Engineer: Which surface does the nanobody cover on this target, subunit 1 of molybdopterin converting factor from Methanosarcina? Here are the sequences, each numbered sequentially rather than by an antibody scheme.

Target: MKIHVKFLATIREITGKPEIELEILPGDTVGTALQALQARYGPEFKEATTGTTAGGIPKVRFLVNGRNTDFLDGFETELKAGDVMVFVPPVAGG

Starting nanobody: QVQLVESGGGLVQAGGSLRLSCAASGITSSINFYGWYRQAPGKERELVAGILTGDSYTYYADSVKGRFTISRDNAKNTVYLQMNSLKPEDTAVYYCAAESFSYRPEEYWGQGTQVTVSS

Computed backbone of the complex, before any changes:
């Protein structure tokens, strides 16, 4: 089954694409999808999407169907067919 | 304190239009996302449209795509929901929400404005 993945700002620059489709299995989560994408895109993408900035803010946040996963189950947020998962880097917002 | 005040709700015939406004004040930290949620009687609150403040990304639920448009006026800290081709199924209380994505994520909610679409 497939989800839609969107990359914003600096993440889009690393992937070279604003969006892709990703094949997932039942039981996949934001965390497992992130790991699959890190394997696909390599070390620059992994560095940009892992850990926190010097200010302690996560290097990336995730929306699933417009909802910030910090208000869901974080990396354990389950994904379903047709979901839209968005990578939001920390400098978005004003 | 961040305060959100919705306006623009009301009674409208099916096929009509309404424009909701959400004025934000008391902002002491960065707001990263504004959303319009709705809750019909006996149903869970659902996100119908959202907009990131630092990017042009917008989200729409499938049930409103092509009919609703979210926008914002950064200078006025105001978010709009243009609702066209309204259906009785769109009847709900509409809430504006603001989210901060800092190291301690926070949500702020408006009081809601009633939208009623008569058939």
């Amino acid at each position: 089954m497939k989800i839609h993945v969107k990359f914003l700002a600096t993440i889009r620059e690393i992937t070279g694409k604003p969006e892709i489709e990703l094949e997932i299995l039942p039981g996949d989560t934001v965390g497992t999808a992130l790991q699959a994408l890190q394997a696909r895109y390599g070390p620059e993408f992994k560095e940009a999407t892992t850990g926190t900035t010097a200010g302690g803010i996560p290097k990336v946040r995730f929306l699933v169907n417009g909802r910030n996963t910090d208000f869901l189950d974080g990396f354990e947020t389950e994904l379903k067919a047709g979901d839209v998962m968005v990578f939001v880097p920390p400098v978005a917002g004003g | 304190q961040v305060q959100l005040v919705e306006s623009g709700g009301g009674l409208v015939q099916a096929g009509g239009s309404l424009r909701l406004s959400c004025a934000a004040s008391g902002i002491t930290s960065s707001i990263n996302f504004y959303g319009w949620y709705r809750q019909a009687p006996g149903k869970e609150r659902e996100l119908v449209a959202g907009i990131l403040t630092g990017d042009s990304y917008t989200y729409y639920a499938d049930s409103v795509k092509g009919r609703f448009t979210i926008s914002r006026d950064n200078a006025k800290n105001t978010v709009y929901l243009q609702m066209n081709s309204l259906k009785p199924e769109d009847t709900a209380v509409y809430y504006c929400a603001a989210e901060s994505f800092s190291y301690r994520p926070e949500e702020y909610w408006g009081q809601g404005t009633q939208v009623t679409v008569s058939s």

Analyst: It covers a largely hydrophobic strand face, formed by the target's Leu8, Leu63, Val86 and Val88 and bordered by Lys6 and Arg61. Beside it lie a loop from Asn65 to Asn68 and a helix bearing Asp70 and Phe71. The binder's CDR2 lies over the strands and loop, framework Leu47 meets the loop, and CDR3 reaches from Arg61 to the helix. All structures and changes in binding here are computed, not measured. Each trial is compared with the template, the best design up to that point.

Engineer: What does D55L do in CDR2?

Analyst: It leaves predicted binding about the same, so the template stays. The binder's Asp55 rests against the target's Leu8, and leucine adds Val91. CDR1 also picks up contacts with the target's Gly93 and Gly94, while the binder's Tyr57 loses the target's Lys6. These extra contacts bring no net gain.

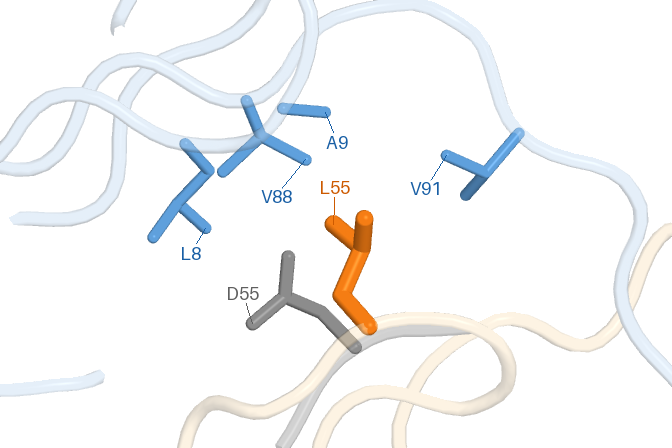
D55L, with the old side chain in gray, the new one in orange and the target's Leu8, Ala9, Val88 and Val91 in blue. In every panel, a dashed line is a polar contact in that particular model; the text goes by what most predictions agree on, which may be fewer bonds.

Engineer: And F101S, in CDR3?

Analyst: That is predicted to diminish binding sharply. The binder's Phe101 lies against the target's Arg61, Leu63 and Asn68, and its backbone hydrogen-bonds to Arg61. With serine, the model finds no reliable placement for the binder. Serine could offer the same backbone bond, so the missing ring is the likely cause.

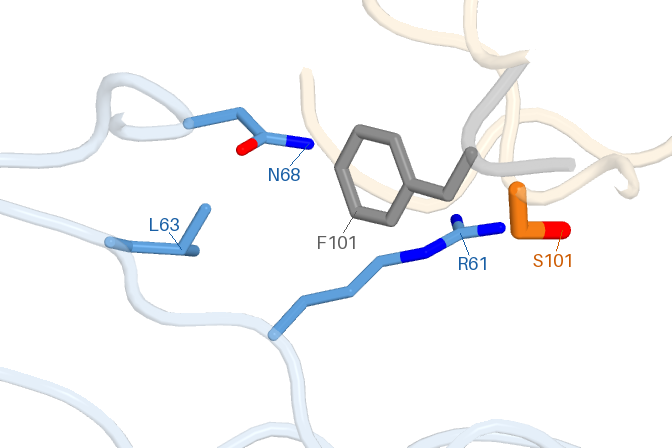
F101S beside the target's Arg61, Leu63 and Asn68.

Engineer: What about Y103P, further along that loop?

Analyst: The calculation strongly disfavors it. The binder's Tyr103 only grazes the target's Gly56, Ile57 and Arg61, yet the variant has no dependable docking. Proline restricts the backbone and removes its amide hydrogen, which may distort the neighboring stretch that bonds to Arg61.

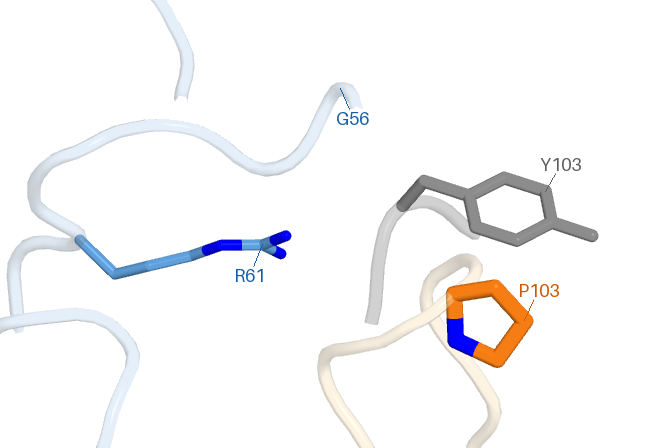
Y103P laid onto the earlier design's pose, near the target's Gly56 and Arg61.

Engineer: How does E99A fare?

Analyst: It is much less likely to bind, by the model. The binder's Glu99, near the start of CDR3, leans on the target's Phe71, and with alanine the complex becomes uncertain. A methyl group may be too short to replace that contact or support the loop.

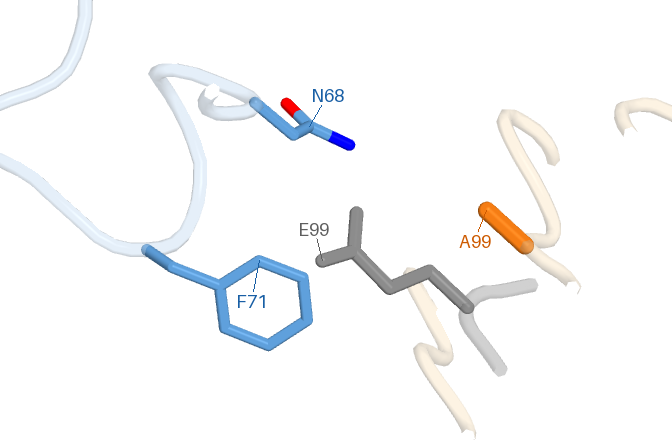
E99A with the target's Asn68 and Phe71.

Engineer: And E99G at the same position?

Analyst: This too is predicted to diminish binding greatly, with no settled arrangement of the two proteins. Glycine leaves no side chain to meet the target's Phe71, and it may also loosen the base of CDR3.

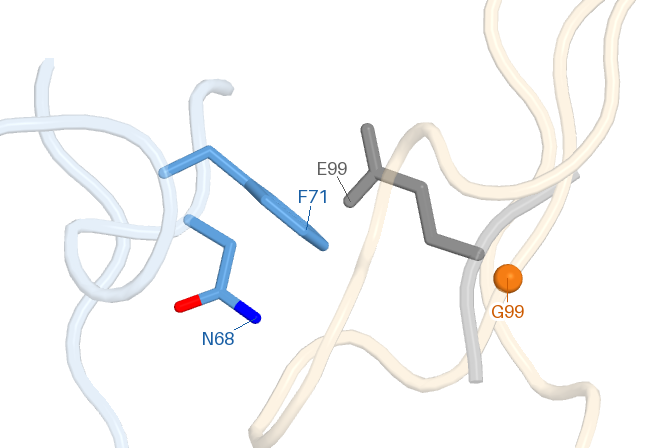
E99G laid onto the earlier design's pose, by the target's Asn68 and Phe71.

Engineer: What happens with F101W?

Analyst: The model predicts a large boost in binding, and this becomes the template. Tryptophan keeps phenylalanine's contacts with the target's Arg61, Leu63 and Asn68 and extends to Val88. The backbone bond to Arg61 is not seen in this structure, but the binder's Leu47 gains the target's Arg67. The larger ring system probably covers the hydrophobic face more fully, consistent with what serine shows.

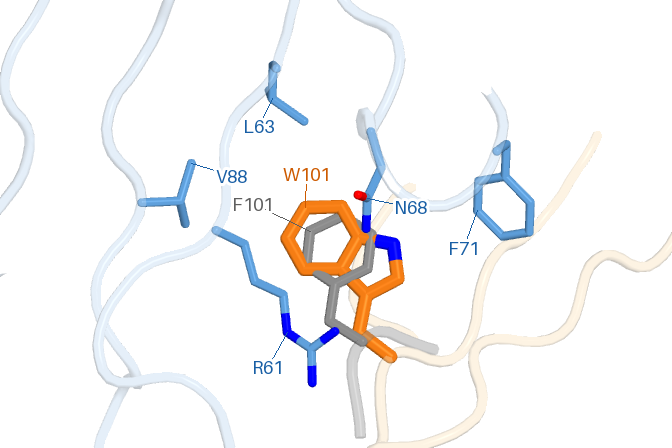
F101W among the target's Arg61, Leu63, Asn68, Phe71 and Val88.

Engineer: How does G54I+D55Y+W101Y+E106R compare with that?

Analyst: It is disfavored by the calculation. In CDR2, Ile54 settles against the target's Val91, while Tyr55 covers Leu8, Ala9, Val88 and Pro89 and hydrogen-bonds to the backbone of Pro89 and Pro90. In CDR3, Tyr101 bonds to the target's Arg61 through its backbone but gives up Leu63 and Val88, and Arg106 only brushes Phe71, as glutamate does. The binder's Leu47 also loses Arg67. Losing tryptophan's reach may outweigh the gains, though the changes cannot be separated.

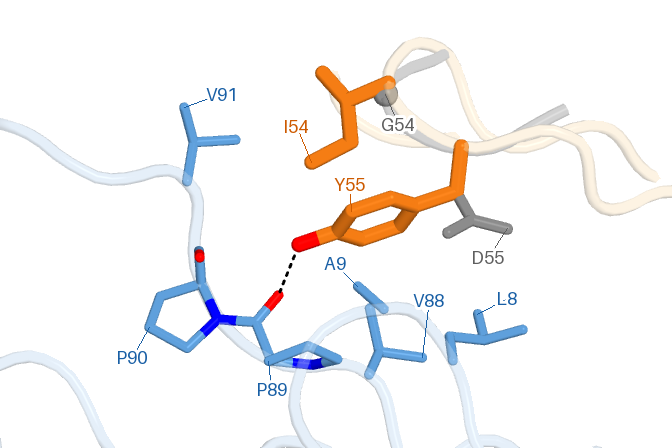
D55Y and G54I from this combination, with the target's Leu8, Ala9, Val88, Pro89, Pro90 and Val91.

Engineer: What does Y59L do in CDR2?

Analyst: It makes the nanobody far less likely to bind, by the model. The binder's Tyr59 lies along the target's Asn65 and Gly66, whereas leucine only skims Leu63, Gly66 and Val86. The binder's Tyr57 also loses Leu63 and Val86, and Leu47 loses Arg67. Glycine leaves its backbone exposed, and a flat ring probably fits there better than a branched chain.

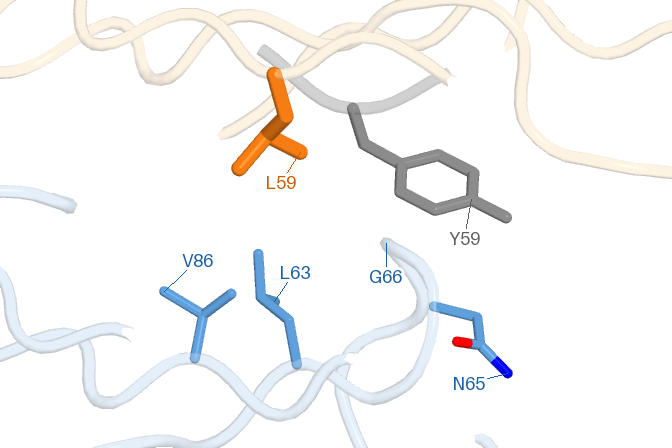
Y59L near the target's Leu63, Asn65, Gly66 and Val86.

Engineer: And L52Y, also in CDR2?

Analyst: Predicted binding is greatly diminished. The binder's Leu52 touches the target's Val88; tyrosine keeps that and adds Val91, while Leu47 loses the target's Arg67. Those contacts hardly explain so large a drop. The bigger ring may crowd the interface.

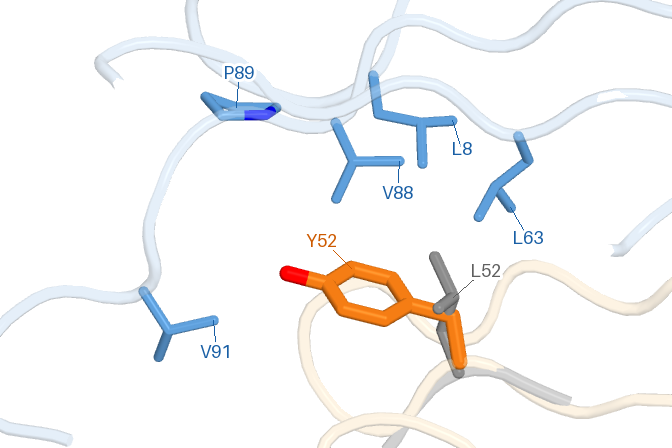
L52Y with the target's Leu8, Leu63, Val88, Pro89 and Val91.

Engineer: What about Y59V?

Analyst: The calculation disfavors it, though less heavily than leucine. Valine holds the target's Gly66 but not Asn65, and the binder's Tyr57 and Leu47 lose Leu63 and Arg67 respectively. Both aliphatic replacements disturb these neighbors, suggesting that the ring of Tyr59 helps seat them.

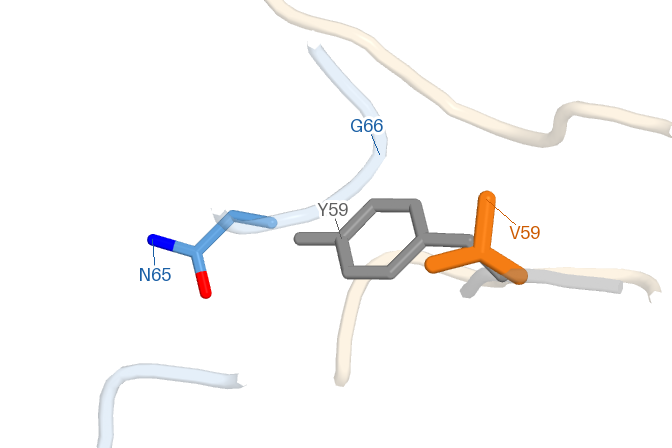
Y59V beside the target's Asn65 and Gly66.

Engineer: How does F33K+D55E+Y57R+Y103I come out?

Analyst: It is much less likely to bind, by the model, and gives no trustworthy complex. In the template, the binder's Tyr57 covers the target's Leu8, Leu63 and Val86, while Phe33 in CDR1, Asp55 and Tyr103 make only glancing contact. Putting charged arginine on that hydrophobic patch is a plausible cause, but it is not tested alone.

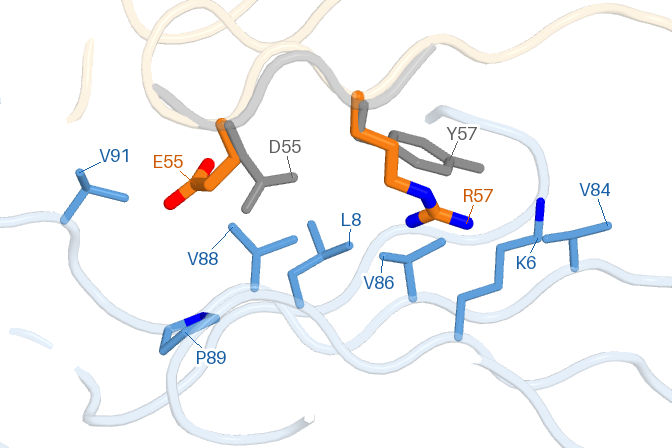
Y57R and D55E laid onto the earlier design's pose, with the target's Lys6, Leu8, Val84, Val86, Val88, Pro89 and Val91.

Engineer: What does D55F do?

Analyst: It is predicted to boost binding and becomes the template, joining Trp101. The binder's Asp55 now scarcely reaches the target's Leu8 and Ala9. Phenylalanine spreads over both, along with Val88, Pro89 and Val91, and the binder's Leu52 gains Leu63. This nonpolar patch seems to suit a broad ring better than a carboxylate. Leucine's neutral result, albeit on the earlier template, suggests that hydrophobicity alone is not enough.

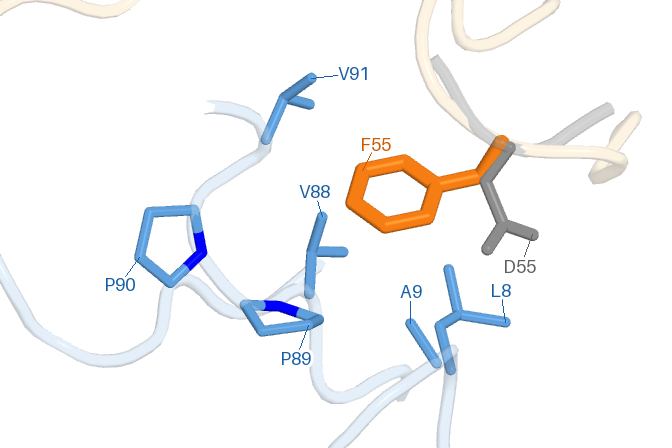
D55F with the target's Leu8, Ala9, Val88, Pro89, Pro90 and Val91.

Engineer: And F33Y+Y57M+W101Y+E107Y?

Analyst: The calculation weighs heavily against it, and the binder's position becomes uncertain. The set replaces Tyr57 on the target's Leu8, Leu63 and Val86, Trp101 on Arg61, Leu63, Asn68 and Val88, and Glu107 on Phe71, as well as Phe33 at the fringe by Gly66. With so much of the interface altered, no single change can take the blame.

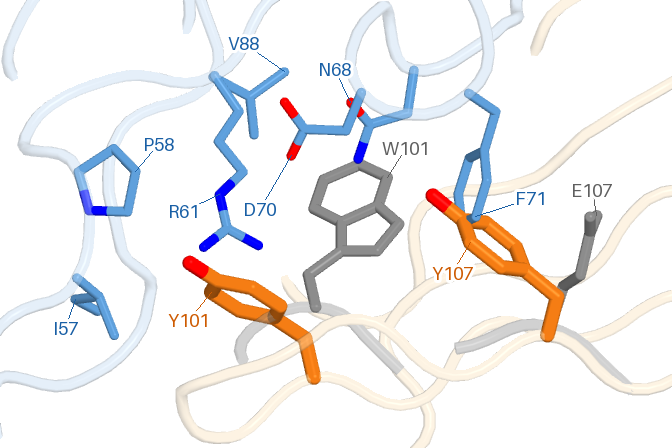
W101Y and E107Y laid onto the earlier design's pose, with the target's Ile57, Pro58, Arg61, Asn68, Asp70, Phe71 and Val88.

Engineer: What about S102G+Y103S+P105A+E107L, all in CDR3?

Analyst: This design is more likely to bind, by the model, and the whole set enters the template. Gly102 keeps serine's backbone hydrogen bond to the target's Arg61, and Ser103 stays marginal, now also brushing Pro58. Ala105 sits on Asp70 and Phe71 as proline does, and Leu107 takes over glutamate's contact with Phe71. The binder's framework Tyr37 loses its contact and hydrogen bond with the target's Arg67. The contacts don't explain the gain. Leucine may suit the aromatic ring better, or the loop may settle more easily, but neither idea is isolated.

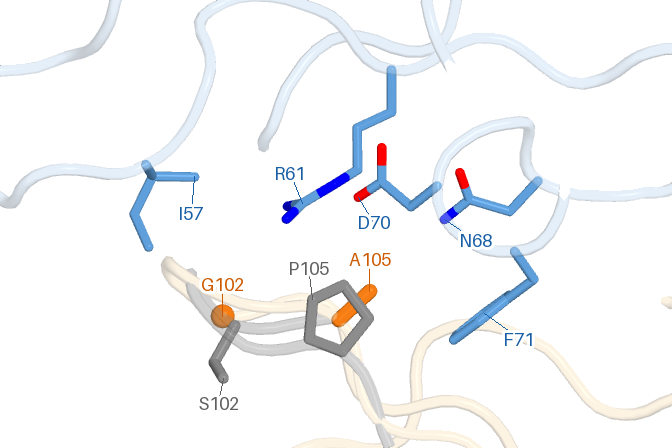
P105A and S102G from this combination, with the target's Ile57, Arg61, Asn68, Asp70 and Phe71.

Engineer: How does Y57T fare in CDR2?

Analyst: It is predicted to diminish binding severely. The binder's Tyr57 rests on the target's Leu63 and Val86, and with threonine no convincing complex forms. A short polar side chain probably cannot cover those hydrophobic strand residues as the ring does.

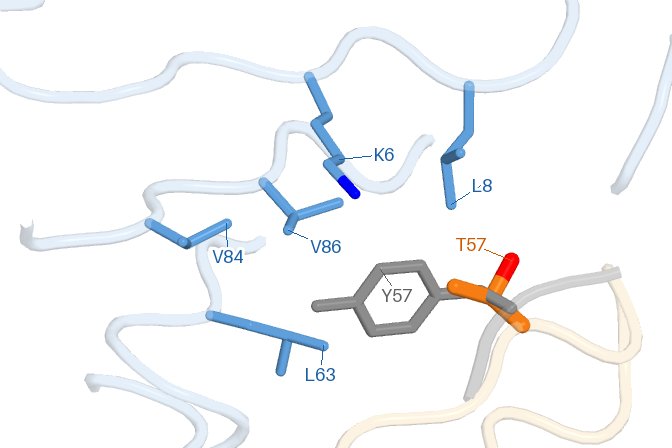
Y57T laid onto the earlier design's pose, by the target's Lys6, Leu8, Leu63, Val84 and Val86.

Engineer: And E99T?

Analyst: It is strongly disfavored by the calculation. Threonine still meets the target's Phe71, and the only contact lost is between the binder's Phe55 and the target's Val91, which explains little. Since alanine and glycine also fare badly, glutamate's length or charge may matter, perhaps in shaping CDR3.

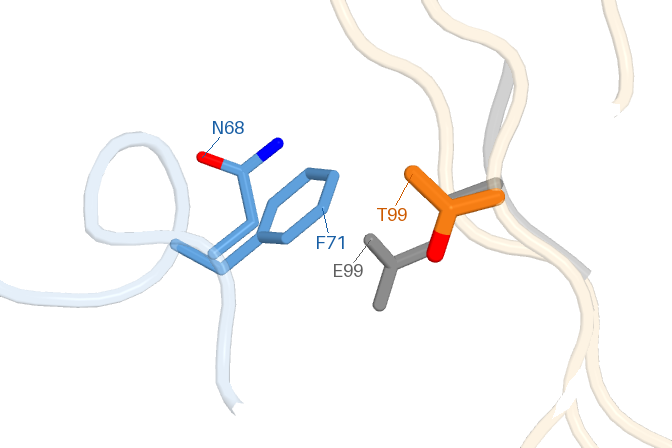
E99T near the target's Asn68 and Phe71.

Engineer: What does Y57N+E99V+E106I+L107I do?

Analyst: The model makes it far less likely to bind and cannot place it with confidence. It removes the Tyr57 ring from the target's Leu63 and Val86 and puts beta-branched side chains at the binder's 99, 106 and 107, around Phe71. Positions 57 and 99 are each sensitive alone, so this says little about the isoleucines.

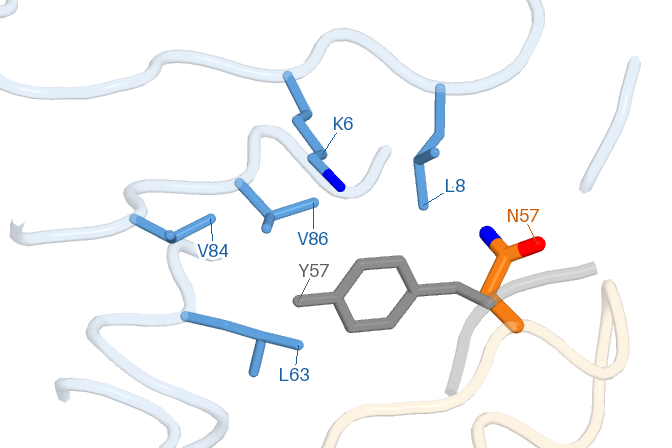
Y57N from this combination, laid onto the earlier design's pose, with the target's Lys6, Leu8, Leu63, Val84 and Val86.

Engineer: How about L52I+F55Y+Y59D+E99Y?

Analyst: A steep fall in binding is predicted, with no reliable binding geometry. In the template, Leu52 touches the target's Leu63 and Val88, Phe55 covers the patch from Leu8 to Ala92, Tyr59 lines Asn65 and Gly66, and Glu99 meets Phe71. The changes at 59 and 99 are the likelier culprits, given the single trials there, but the milder-looking ones are not cleared.

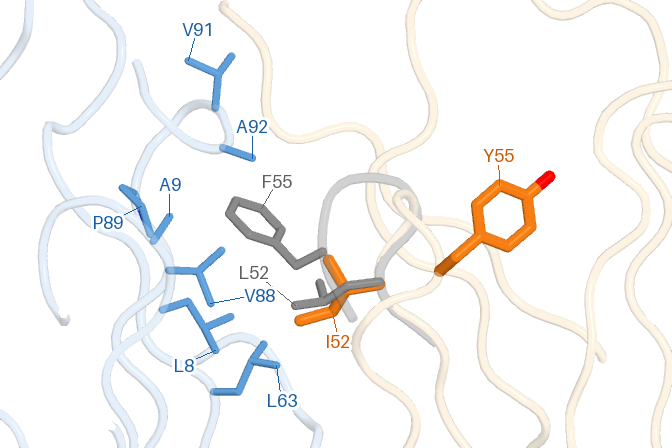
F55Y and L52I laid onto the earlier design's pose, with the target's Leu8, Ala9, Leu63, Val88, Pro89, Val91 and Ala92.

Engineer: And L107Y, in CDR3?

Analyst: The calculation disfavors it by a wide margin. The binder's Leu107 sits against the target's Phe71, and tyrosine leaves the docking unresolved. Both glutamate and leucine are accommodated here, so the bulky, rigid ring may simply lack room.

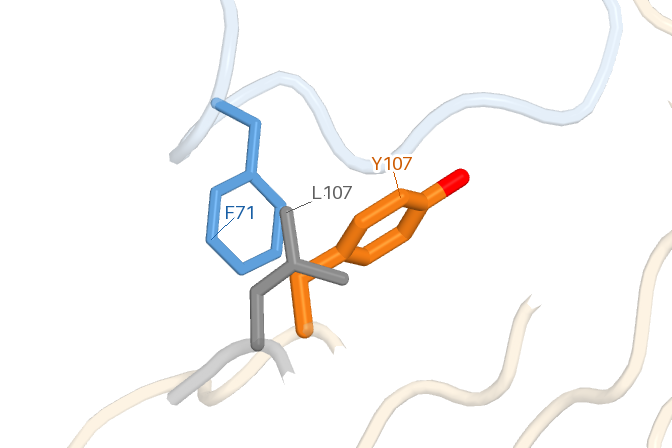
L107Y beside the target's Phe71.

Engineer: Which design is best overall?

Analyst: The one carrying D55F+F101W+S102G+Y103S+P105A+E107L. By the model, it is far more likely to bind than the starting nanobody, and its interface is predicted with confidence.

Final nanobody: QVQLVESGGGLVQAGGSLRLSCAASGITSSINFYGWYRQAPGKERELVAGILTGFSYTYYADSVKGRFTISRDNAKNTVYLQMNSLKPEDTAVYYCAAESWGSRAELYWGQGTQVTVSS

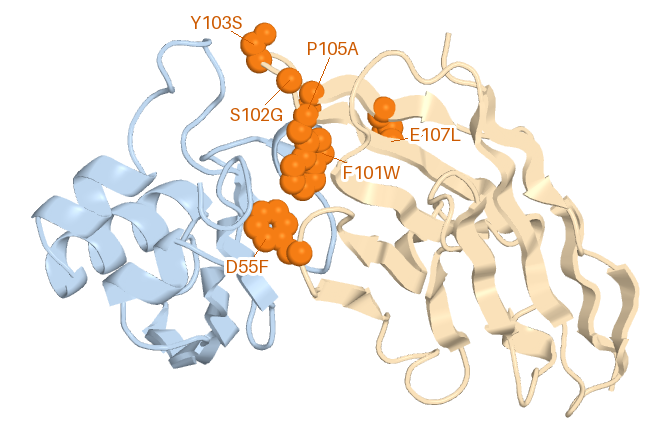
The whole final complex, with the target in pale blue, the binder in pale orange and the side chains that differ from the start as orange spheres.

Engineer: So what does this target want from a binder?

Analyst: The predictions favor aromatic cover of its hydrophobic face. That means tryptophan at the binder's 101, over the target's Arg61, Leu63, Asn68 and Val88; phenylalanine at 55, over Leu8, Ala9, Val88, Pro89, Val91 and Ala92; and tyrosine at 57, over Leu63 and Val86. They also favor Tyr59 along the target's Asn65 and Gly66, and leucine rather than tyrosine at 52.

Around the target's Phe71, they favor keeping Glu99, with Ala105 and Leu107 alongside. Those last residues are supported only as a group with Ser103 and Gly102, whose backbone bonds to the target's Arg61.

The predictions argue against small polar residues at the binder's 57 or 101, aliphatic ones at 59, shortening Glu99, proline at 103 and tyrosine at 52 or 107. Extra bulk is favored where a ring can spread over open nonpolar surface, and added contacts alone do not promise better predicted binding.